# Designing a nanobody against a DUF2199 domain-containing protein

The target is a DUF2199 domain-containing protein from Rhodobacterales.

Target sequence: MSLLSLDARWRRFNDPDFRSPIDGRAFSGLYDLGFDAPDAWPHGPRPADQPLLEAGADRLSAELCRIGEARYLRAVIALPLRGTGEILYLAPWVQVAPADFYAWIESTGQDGATPHDRGPEAIEGLLANALPGFPEDEGTALRLMPAGAERPRATALAGPLSEAITDGISFDDLLDLYAAAGDDIRPHISAG

Starting nanobody, numbered sequentially along the chain: QVQLQESGGGLVQAGGSLRLSCAASGNTSSIDYTGWYRQAPGKEREFVAGISGGYIEYADSVKGRFTISRDNAKNTVYLQMNSLKPEDTAVYYCAADLSWDFRLYWGQGTQVTVSS

Predicted complex (target, then binder):
Amino acid sequence: MSLLSLDARWRRFNDPDFRSPIDGRAFSGLYDLGFDAPDAWPHGPRPADQPLLEAGADRLSAELCRIGEARYLRAVIALPLRGTGEILYLAPWVQVAPADFYAWIESTGQDGATPHDRGPEAIEGLLANALPGFPEDEGTALRLMPAGAERPRATALAGPLSEAITDGISFDDLLDLYAAAGDDIRPHISAG
Amino acid sequence: QVQLQESGGGLVQAGGSLRLSCAASGNTSSIDYTGWYRQAPGKEREFVAGISGGYIEYADSVKGRFTISRDNAKNTVYLQMNSLKPEDTAVYYCAADLSWDFRLYWGQGTQVTVSS
């Protein structure tokens, strides 16, 4: 028996007919978190209708970033939600070596099946965003596994983020994570 | 708008040395990253060494034997190759990442042949 199946807050969070008694807000279950740029990005946000933002020598797209000599890839961190089959995905930025950055760009211009026959090596990098819910993991070492033309999947080598990737997070952890990201859901779904 | 020309290749005996040059012309102020790559017959092109500002990186197979450097006054990037081995035989290419996009622009290549 999953403890989550006994939690009324989980049922409300996933009930498309439930409305918050506070402000009438509807909920449709967990949602993933993206990050518009590495934390080191010193310029304004990239407009949604602009596929490439250039600021001097610095550049930012949805998947790639340069800041001076630094190179960044967008990656995916998967956090299983314990007690369900659902997964929270985070799409943070990761600082990588320039050789790995350009190798990644080159590899994604081809049919992914053939390059995978050679088994591309894992990419090492450093987490380039402060993740809500994981303040101790700022700048932590990550291992990125290529996923064809898709964003690479990242695991952390140590720390609370590594434990969360391996063991999953609770629903209370998820609510705390959303609150740290600026969306405090708990009051909306706790009231009877 | 940027043109890259490799030079300095040739035939050398194992244990010998060569210095490759990658001379850039055109709008060279846009060059931020320059890398050396190589392709042996029947193999995929592989990374050898890269330089971007103060950052330098080498492939494991060449660490301690090859040195990348830049002369900004000449707009030229060098690859000093020491203790050459027959497995270093390849066409060597330089490539640059121009400041206005993420795409690498490639030179035409220079042949390096290391005889035993």

All structures and changes in binding described here are computed predictions, not measurements.

## Mutant 1: S52T/G53L

In the binder's CDR2, S52 grazes target E69 and R71, and G53 grazes E69. What do larger residues do here?

Result: The pair is expected to hurt binding. The mutant has no reliable docked position, so contacts cannot explain why.

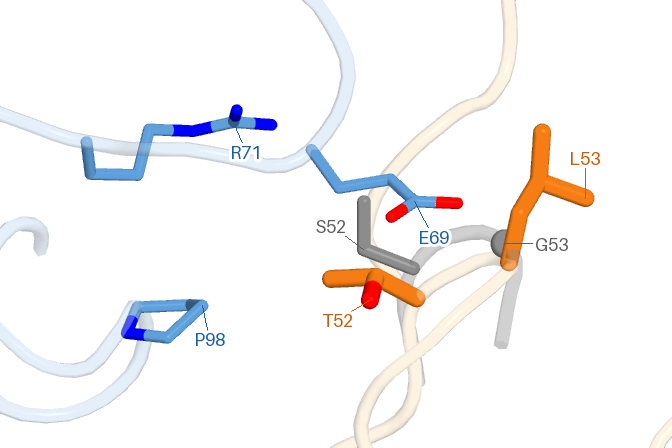
S52T/G53L near target E69, R71 and P98, with old side chains gray, new ones orange and target residues blue. The close-ups each come from a single predicted structure, whose polar contacts are dashed; the discussion ignores those that don't recur across predictions.

## Mutant 2: S52N/S99W

Binder S52 lies near target E69 and R71, while the backbone of S99, in CDR3, hydrogen-bonds to target R59. How do an amide and a large ring fare?

Result: They are expected to hurt badly, and the binding mode becomes uncertain. Tryptophan may be too bulky, but either edit could be responsible.

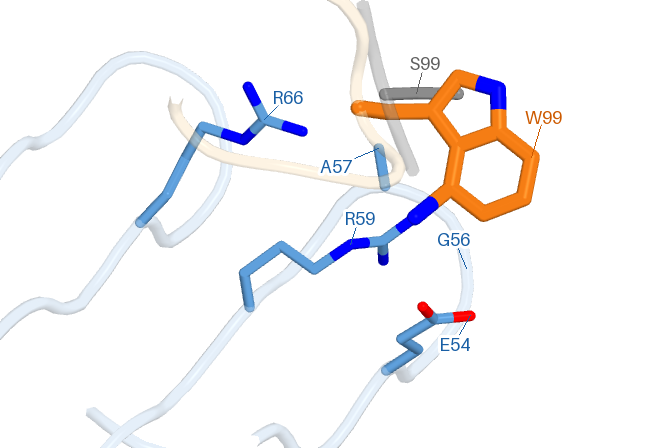
S99W near target E54, A57, R59 and R66.

## Mutant 3: Y33H/G54V/F102Y

Binder Y33 rests against target P98 and Y102, and G54's backbone bonds to target E69. Binder F102 nestles among target L52, R59, L64, C65, R66 and F101. What if all three change?

Result: Expect this to hurt greatly. No dependable complex emerges. One possible cause is the added hydroxyl entering a largely nonpolar pocket.

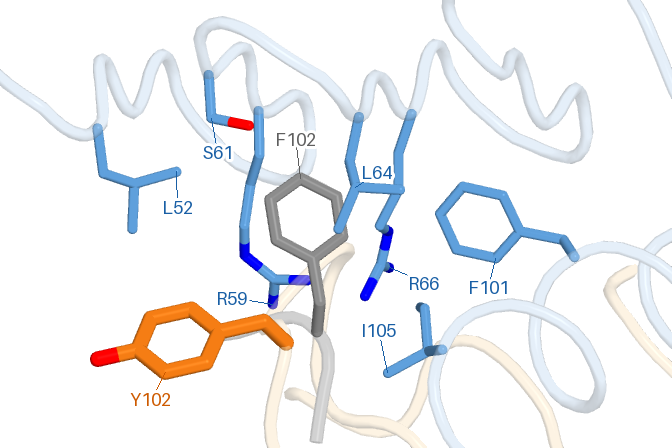
F102Y, laid onto the earlier design's pose, with target L52, R59, L64 and F101.

## Mutant 4: S52D/L104I

Binder S52 brushes target E69 and R71, and binder L104 leans on target Y102. What follows from an acid and a reshaped hydrophobic side chain?

Result: The edits are expected to hurt severely, leaving the placement unresolved. Aspartate might repel target E69, though its effect is not isolated.

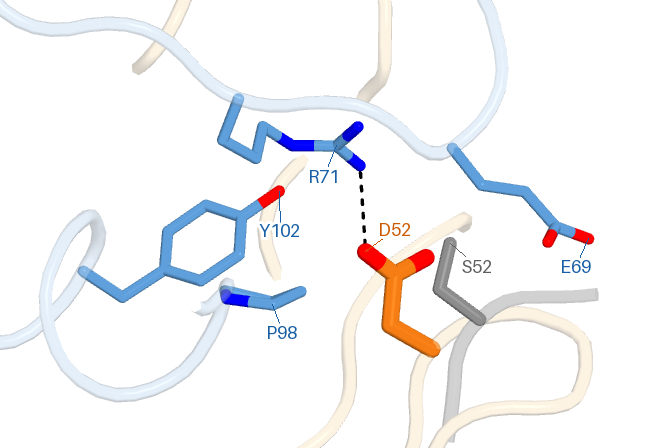
S52D near target E69, R71, P98 and Y102.

## Mutant 5: D32N/S52T/G53L

Binder D32, in CDR1, lies against target R66 and forms a salt bridge with R71. Binder S52 and G53 skim target E69. What happens when neutralizing D32 accompanies the edits of mutant 1?

Result: The combination is expected to help and becomes the best design so far. N32 stays against target R66 and hydrogen-bonds to R71, T52 bonds to target E69, and binder S99 gains a backbone bond to target R66. Only D32N separates this from mutant 1, so it makes the difference in this setting, perhaps by letting the loops settle differently.

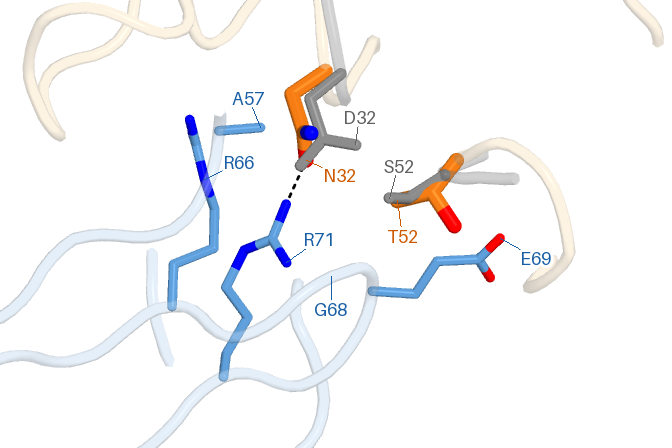
D32N and S52T near target R66, G68, E69 and R71.

## Mutant 6: G54S/R103I

Binder G54 bonds through its backbone to target E69, and binder R103 only brushes target G112 and A113. Do such peripheral side chains matter?

Result: Changing them is expected to hurt. S54 keeps the backbone bond, I103 finds no steady partner, and binder E44 no longer rests against target R118. Isoleucine may be left exposed with nothing to gain.

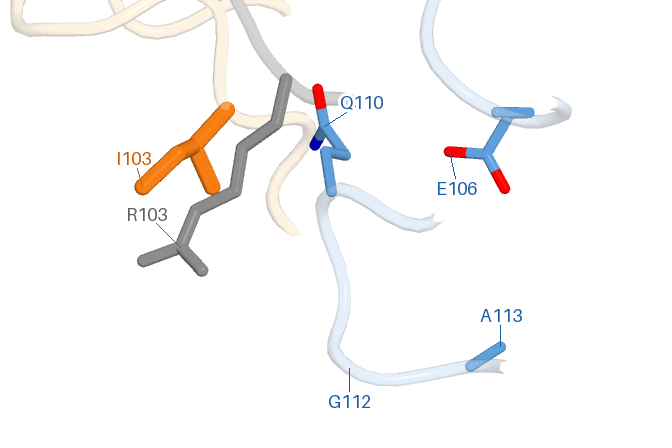
R103I near target E106, Q110, G112 and A113.

## Mutant 7: L53P/F102Y/R103S

Binder L53 grazes target E69, R103 grazes target G112 and A113, and F102 fills the pocket around target L64 and F101. How do proline and two hydroxyl groups fit?

Result: The set is expected to hurt heavily, with no trustworthy docking. F102Y again features in a large loss, although proline could also distort CDR2.

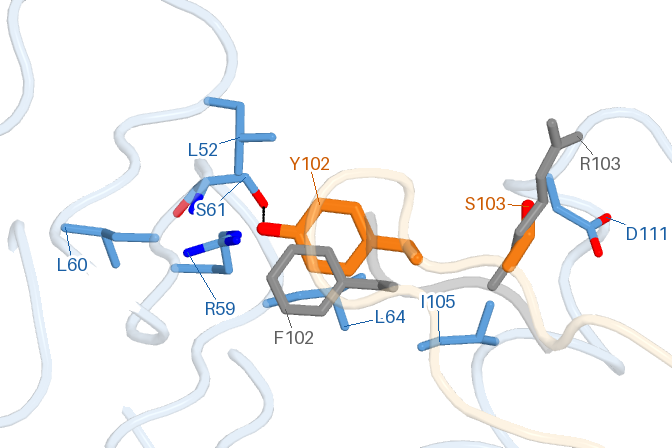
F102Y and R103S near target L52, R59, L64, I105 and D111.

## Mutant 8: E57Y/F102I

Binder E57 lightly touches target A97, P98 and A99, while binder F102 occupies the pocket by target L64 and F101. What if one position gains a ring and the other loses it?

Result: This exchange is expected to hurt greatly, and the complex is poorly defined. Isoleucine is nonpolar too, so the pocket may need phenylalanine's shape, though E57Y could contribute.

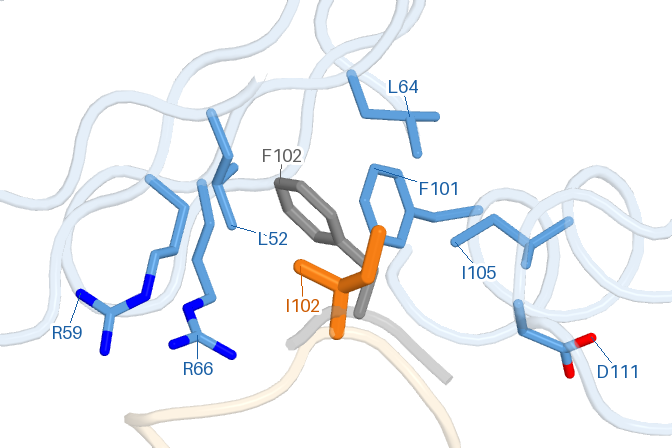
F102I with target L52, R59, L64, F101 and I105.

## Mutant 9: G54S/D97G

Binder G54 makes a backbone bond to target E69. Binder D97 forms salt bridges with target R66 and R71, and both touches and hydrogen-bonds to target Y102. What do serine and glycine do?

Result: Together they are expected to help, giving a new best design so far. S54 merely grazes target E69, and G97 target Y102. However, binder N32 gains a backbone bond to target R71, and T52 settles against target P98. Glycine may let the loops seat better, but neither edit is tested alone.

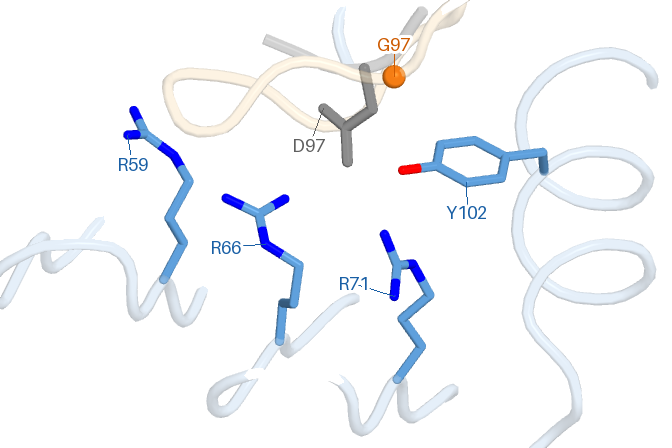
D97G near target R59, R66, R71 and Y102.

## Mutant 10: S99T/W100E

The backbones of binder S99 and W100 bond to target R66 and R59, respectively. How does the loop respond to an extra methyl group and an acid?

Result: These edits are expected to help, and both join the best design so far. The backbone bonds persist, T99 rests against target A57, and binder W106 now meets target E106. Glutamate plausibly suits the nearby arginines, although it forms no salt bridge.

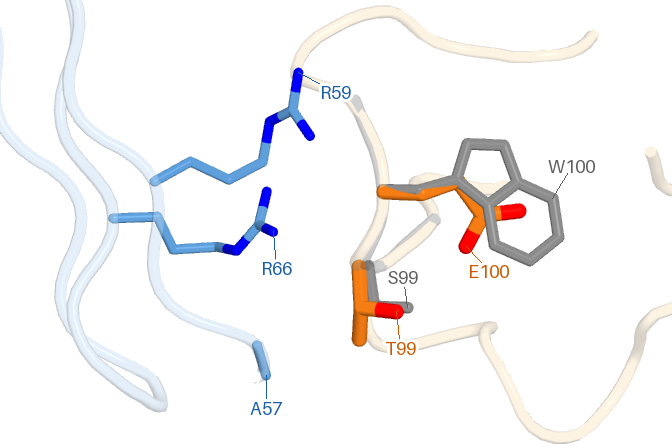
S99T and W100E near target A57, R59 and R66.

## Mutant 11: L53R/G97L/L98V

Binder L53 now bonds through its backbone to target E69. Binder G97 skims target Y102, and L98 skims target R66. What comes of adding charge, bulk and branching?

Result: The trio is expected to hurt badly, and no clear binding mode remains. Leucine at 97 may crowd the loop, but the contacts cannot confirm this.

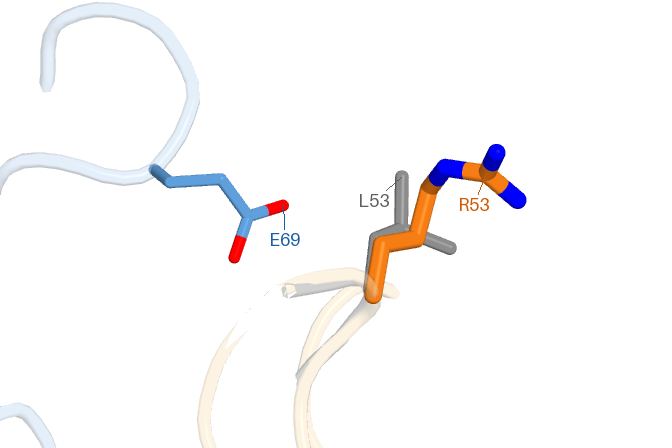
L53R, laid onto the earlier design's pose, beside target E69.

## Mutant 12: L53Y/S54H/L104R

Binder L53 and S54 border target E69. Binder L104 lies against target Y102 and E106, with a backbone bond to the latter. What do larger, more polar residues achieve?

Result: They are expected to hurt. Y53 and H54 press against target E69, and R104 forms salt bridges with target E106 and D117. Yet binder N32 loses its backbone bond to target R71, and binder R45 its bond to target H116. The new contacts may pull the binder out of position.

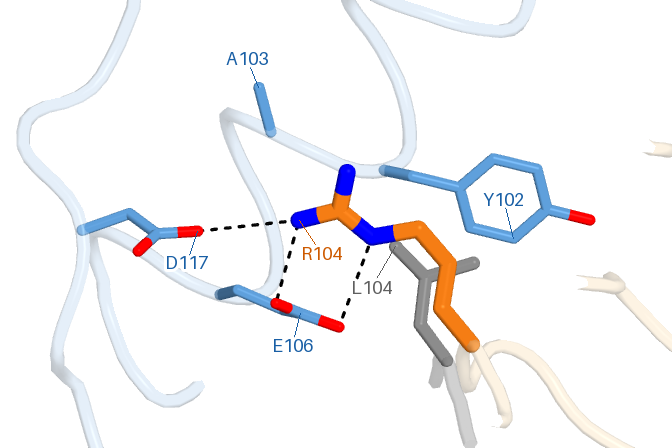
L104R near target Y102, A103, E106 and D117.

## Mutant 13: N32Q/E100W

Binder N32 bonds to target R71 through backbone and side chain, and E100's backbone bonds to target R59. What if the amide lengthens and tryptophan returns?

Result: Expect the pair to hurt. Q32 trades target R71 for R66, while W100 keeps the backbone bond. Glutamine may be too long to hold R71, though losing the acid could also matter.

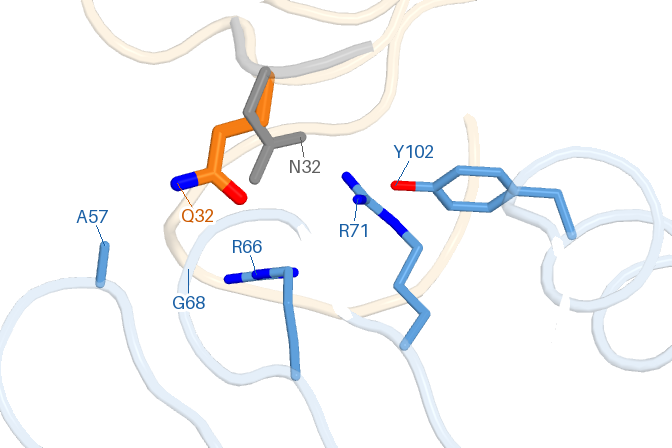
N32Q near target R66, G68, R71 and Y102.

## Mutant 14: N32D/R103E/L104I

Binder N32 holds target R71, R103 brushes the target around I105 and D111, and L104 contacts target Y102 and E106. How does a more acidic binder fare?

Result: The edits are expected to hurt. D32 forms salt bridges with target R66 and R71, but I104 loses target E106, and binder T99 releases target A57 and R66. E103 may also be unwelcome near the target's acids.

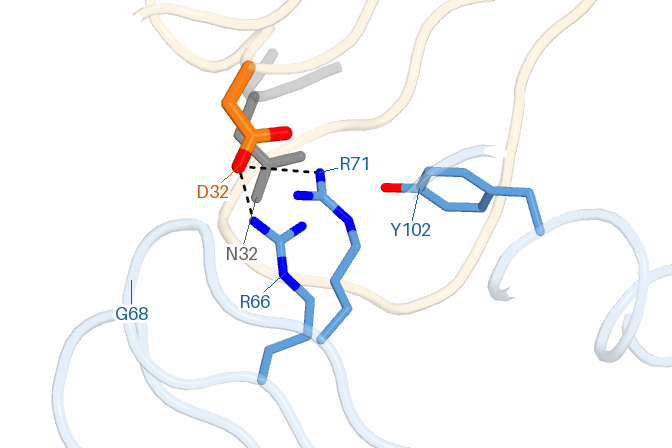
N32D near target R66, G68, R71 and Y102.

## Mutant 15: N32D/L53G/T99S

Binder N32 bonds to target R71, L53's backbone to target E69, and T99's backbone to target R66. What does restoring their starting residues do?

Result: The reversions are expected to make little difference, and are not kept. D32 forms salt bridges with target R66 and R71, G53 loses the backbone bond, and S99 switches its bond to target R59. Asparagine's advantage at 32 therefore seems to depend on the rest of the design.

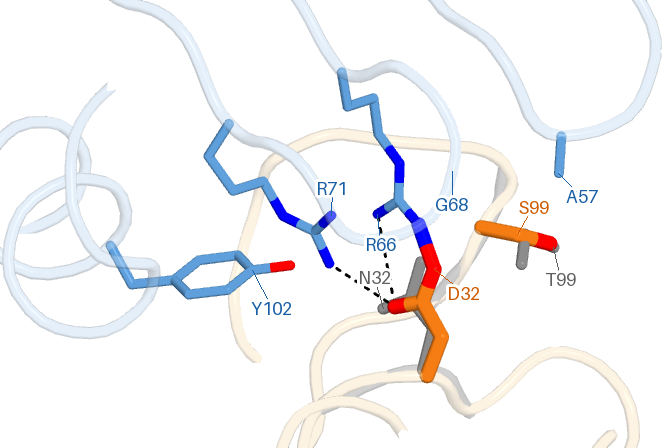
N32D and T99S near target A57, R66 and R71.

## Mutant 16: L53G/L98G

Binder L53 contacts target E69 through its backbone, and L98 just reaches target R66. What happens without either side chain?

Result: Predicted binding is essentially unchanged, so the best design so far stands. Binder G53 and T52 lose their bonds to target E69, while G98 gains a backbone bond to target R66. Neither leucine appears essential.

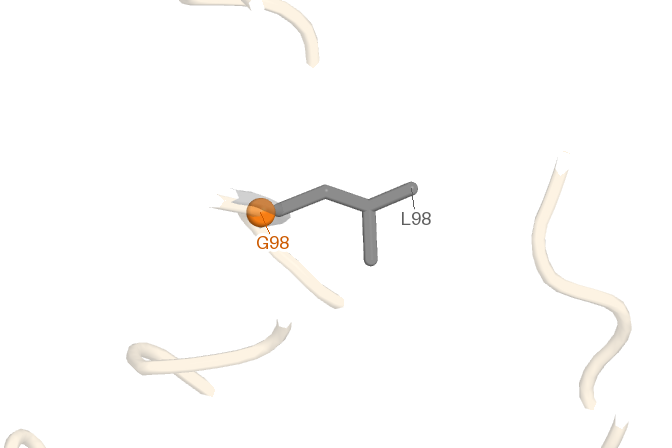
L98G, with no target residue close enough to be drawn.

## Mutant 17: T52E/L98I/L104V

Binder T52 bonds to target E69 and touches P98. Binder L98 grazes target R66, and L104 rests against target Y102 and E106. How do an acid and two β-branched residues fare?

Result: They are expected to hurt severely, leaving no credible placement. As in mutant 4, an acid near target E69 accompanies a change at binder 104, so the causes cannot be separated.

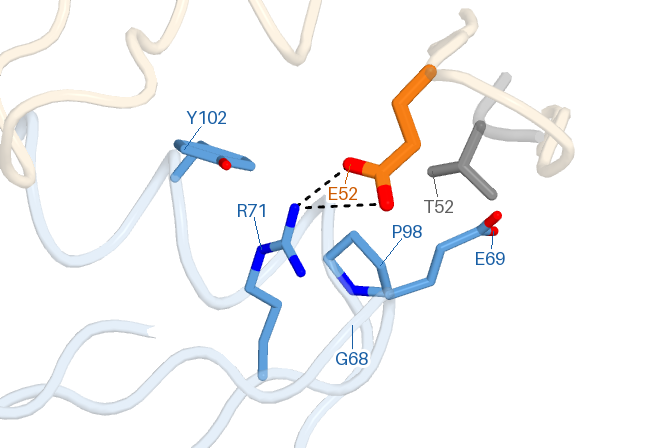
T52E near target E69, R71, P98 and Y102.

## What the target wants

The best design overall is mutant 10, carrying D32N/S52T/G53L/G54S/D97G/S99T/W100E. Its interface is confidently modelled, and it is predicted to bind far better than the start.

Final sequence: QVQLQESGGGLVQAGGSLRLSCAASGNTSSINYTGWYRQAPGKEREFVAGITLSYIEYADSVKGRFTISRDNAKNTVYLQMNSLKPEDTAVYYCAAGLTEDFRLYWGQGTQVTVSS

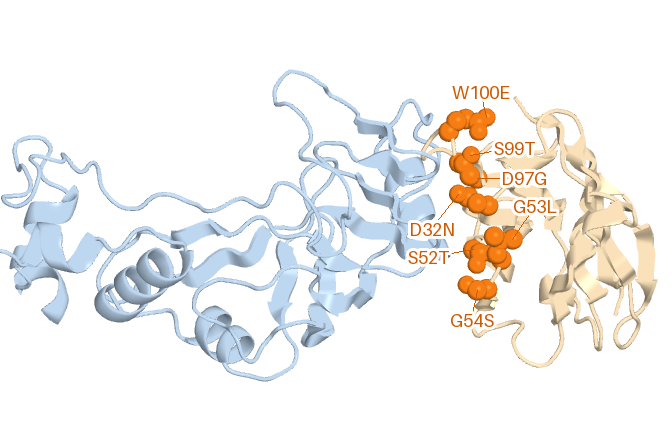
The final complex, with the target pale blue, the binder pale orange and side chains that differ from the start as orange spheres.

The predictions favor phenylalanine at binder 102, in the pocket around target L64, C65 and F101, and leucine at binder 104, against target Y102 and E106. Every mutant replacing either fares worse, though always with other edits. Binder Y33 and Y55 supply rings against target P98, while framework E44 and R45 pair with target R118 and D117.

Around target R66, E69 and R71, the predictions favor compact residues: asparagine at binder 32, threonine at 52, glycine at 97 and threonine at 99, with aspartate at 32 and serine at 99 tolerated alongside G53. Binder 99 to 101 grip target R59 and R66 through their backbones, with glutamate favored at 100. Binder 53 and 98 can do without side chains.

The combined edits suggest avoiding acids at binder 52, bulk at 97 or 99, and replacing R103. Extra salt bridges alone are no sign of better predicted binding.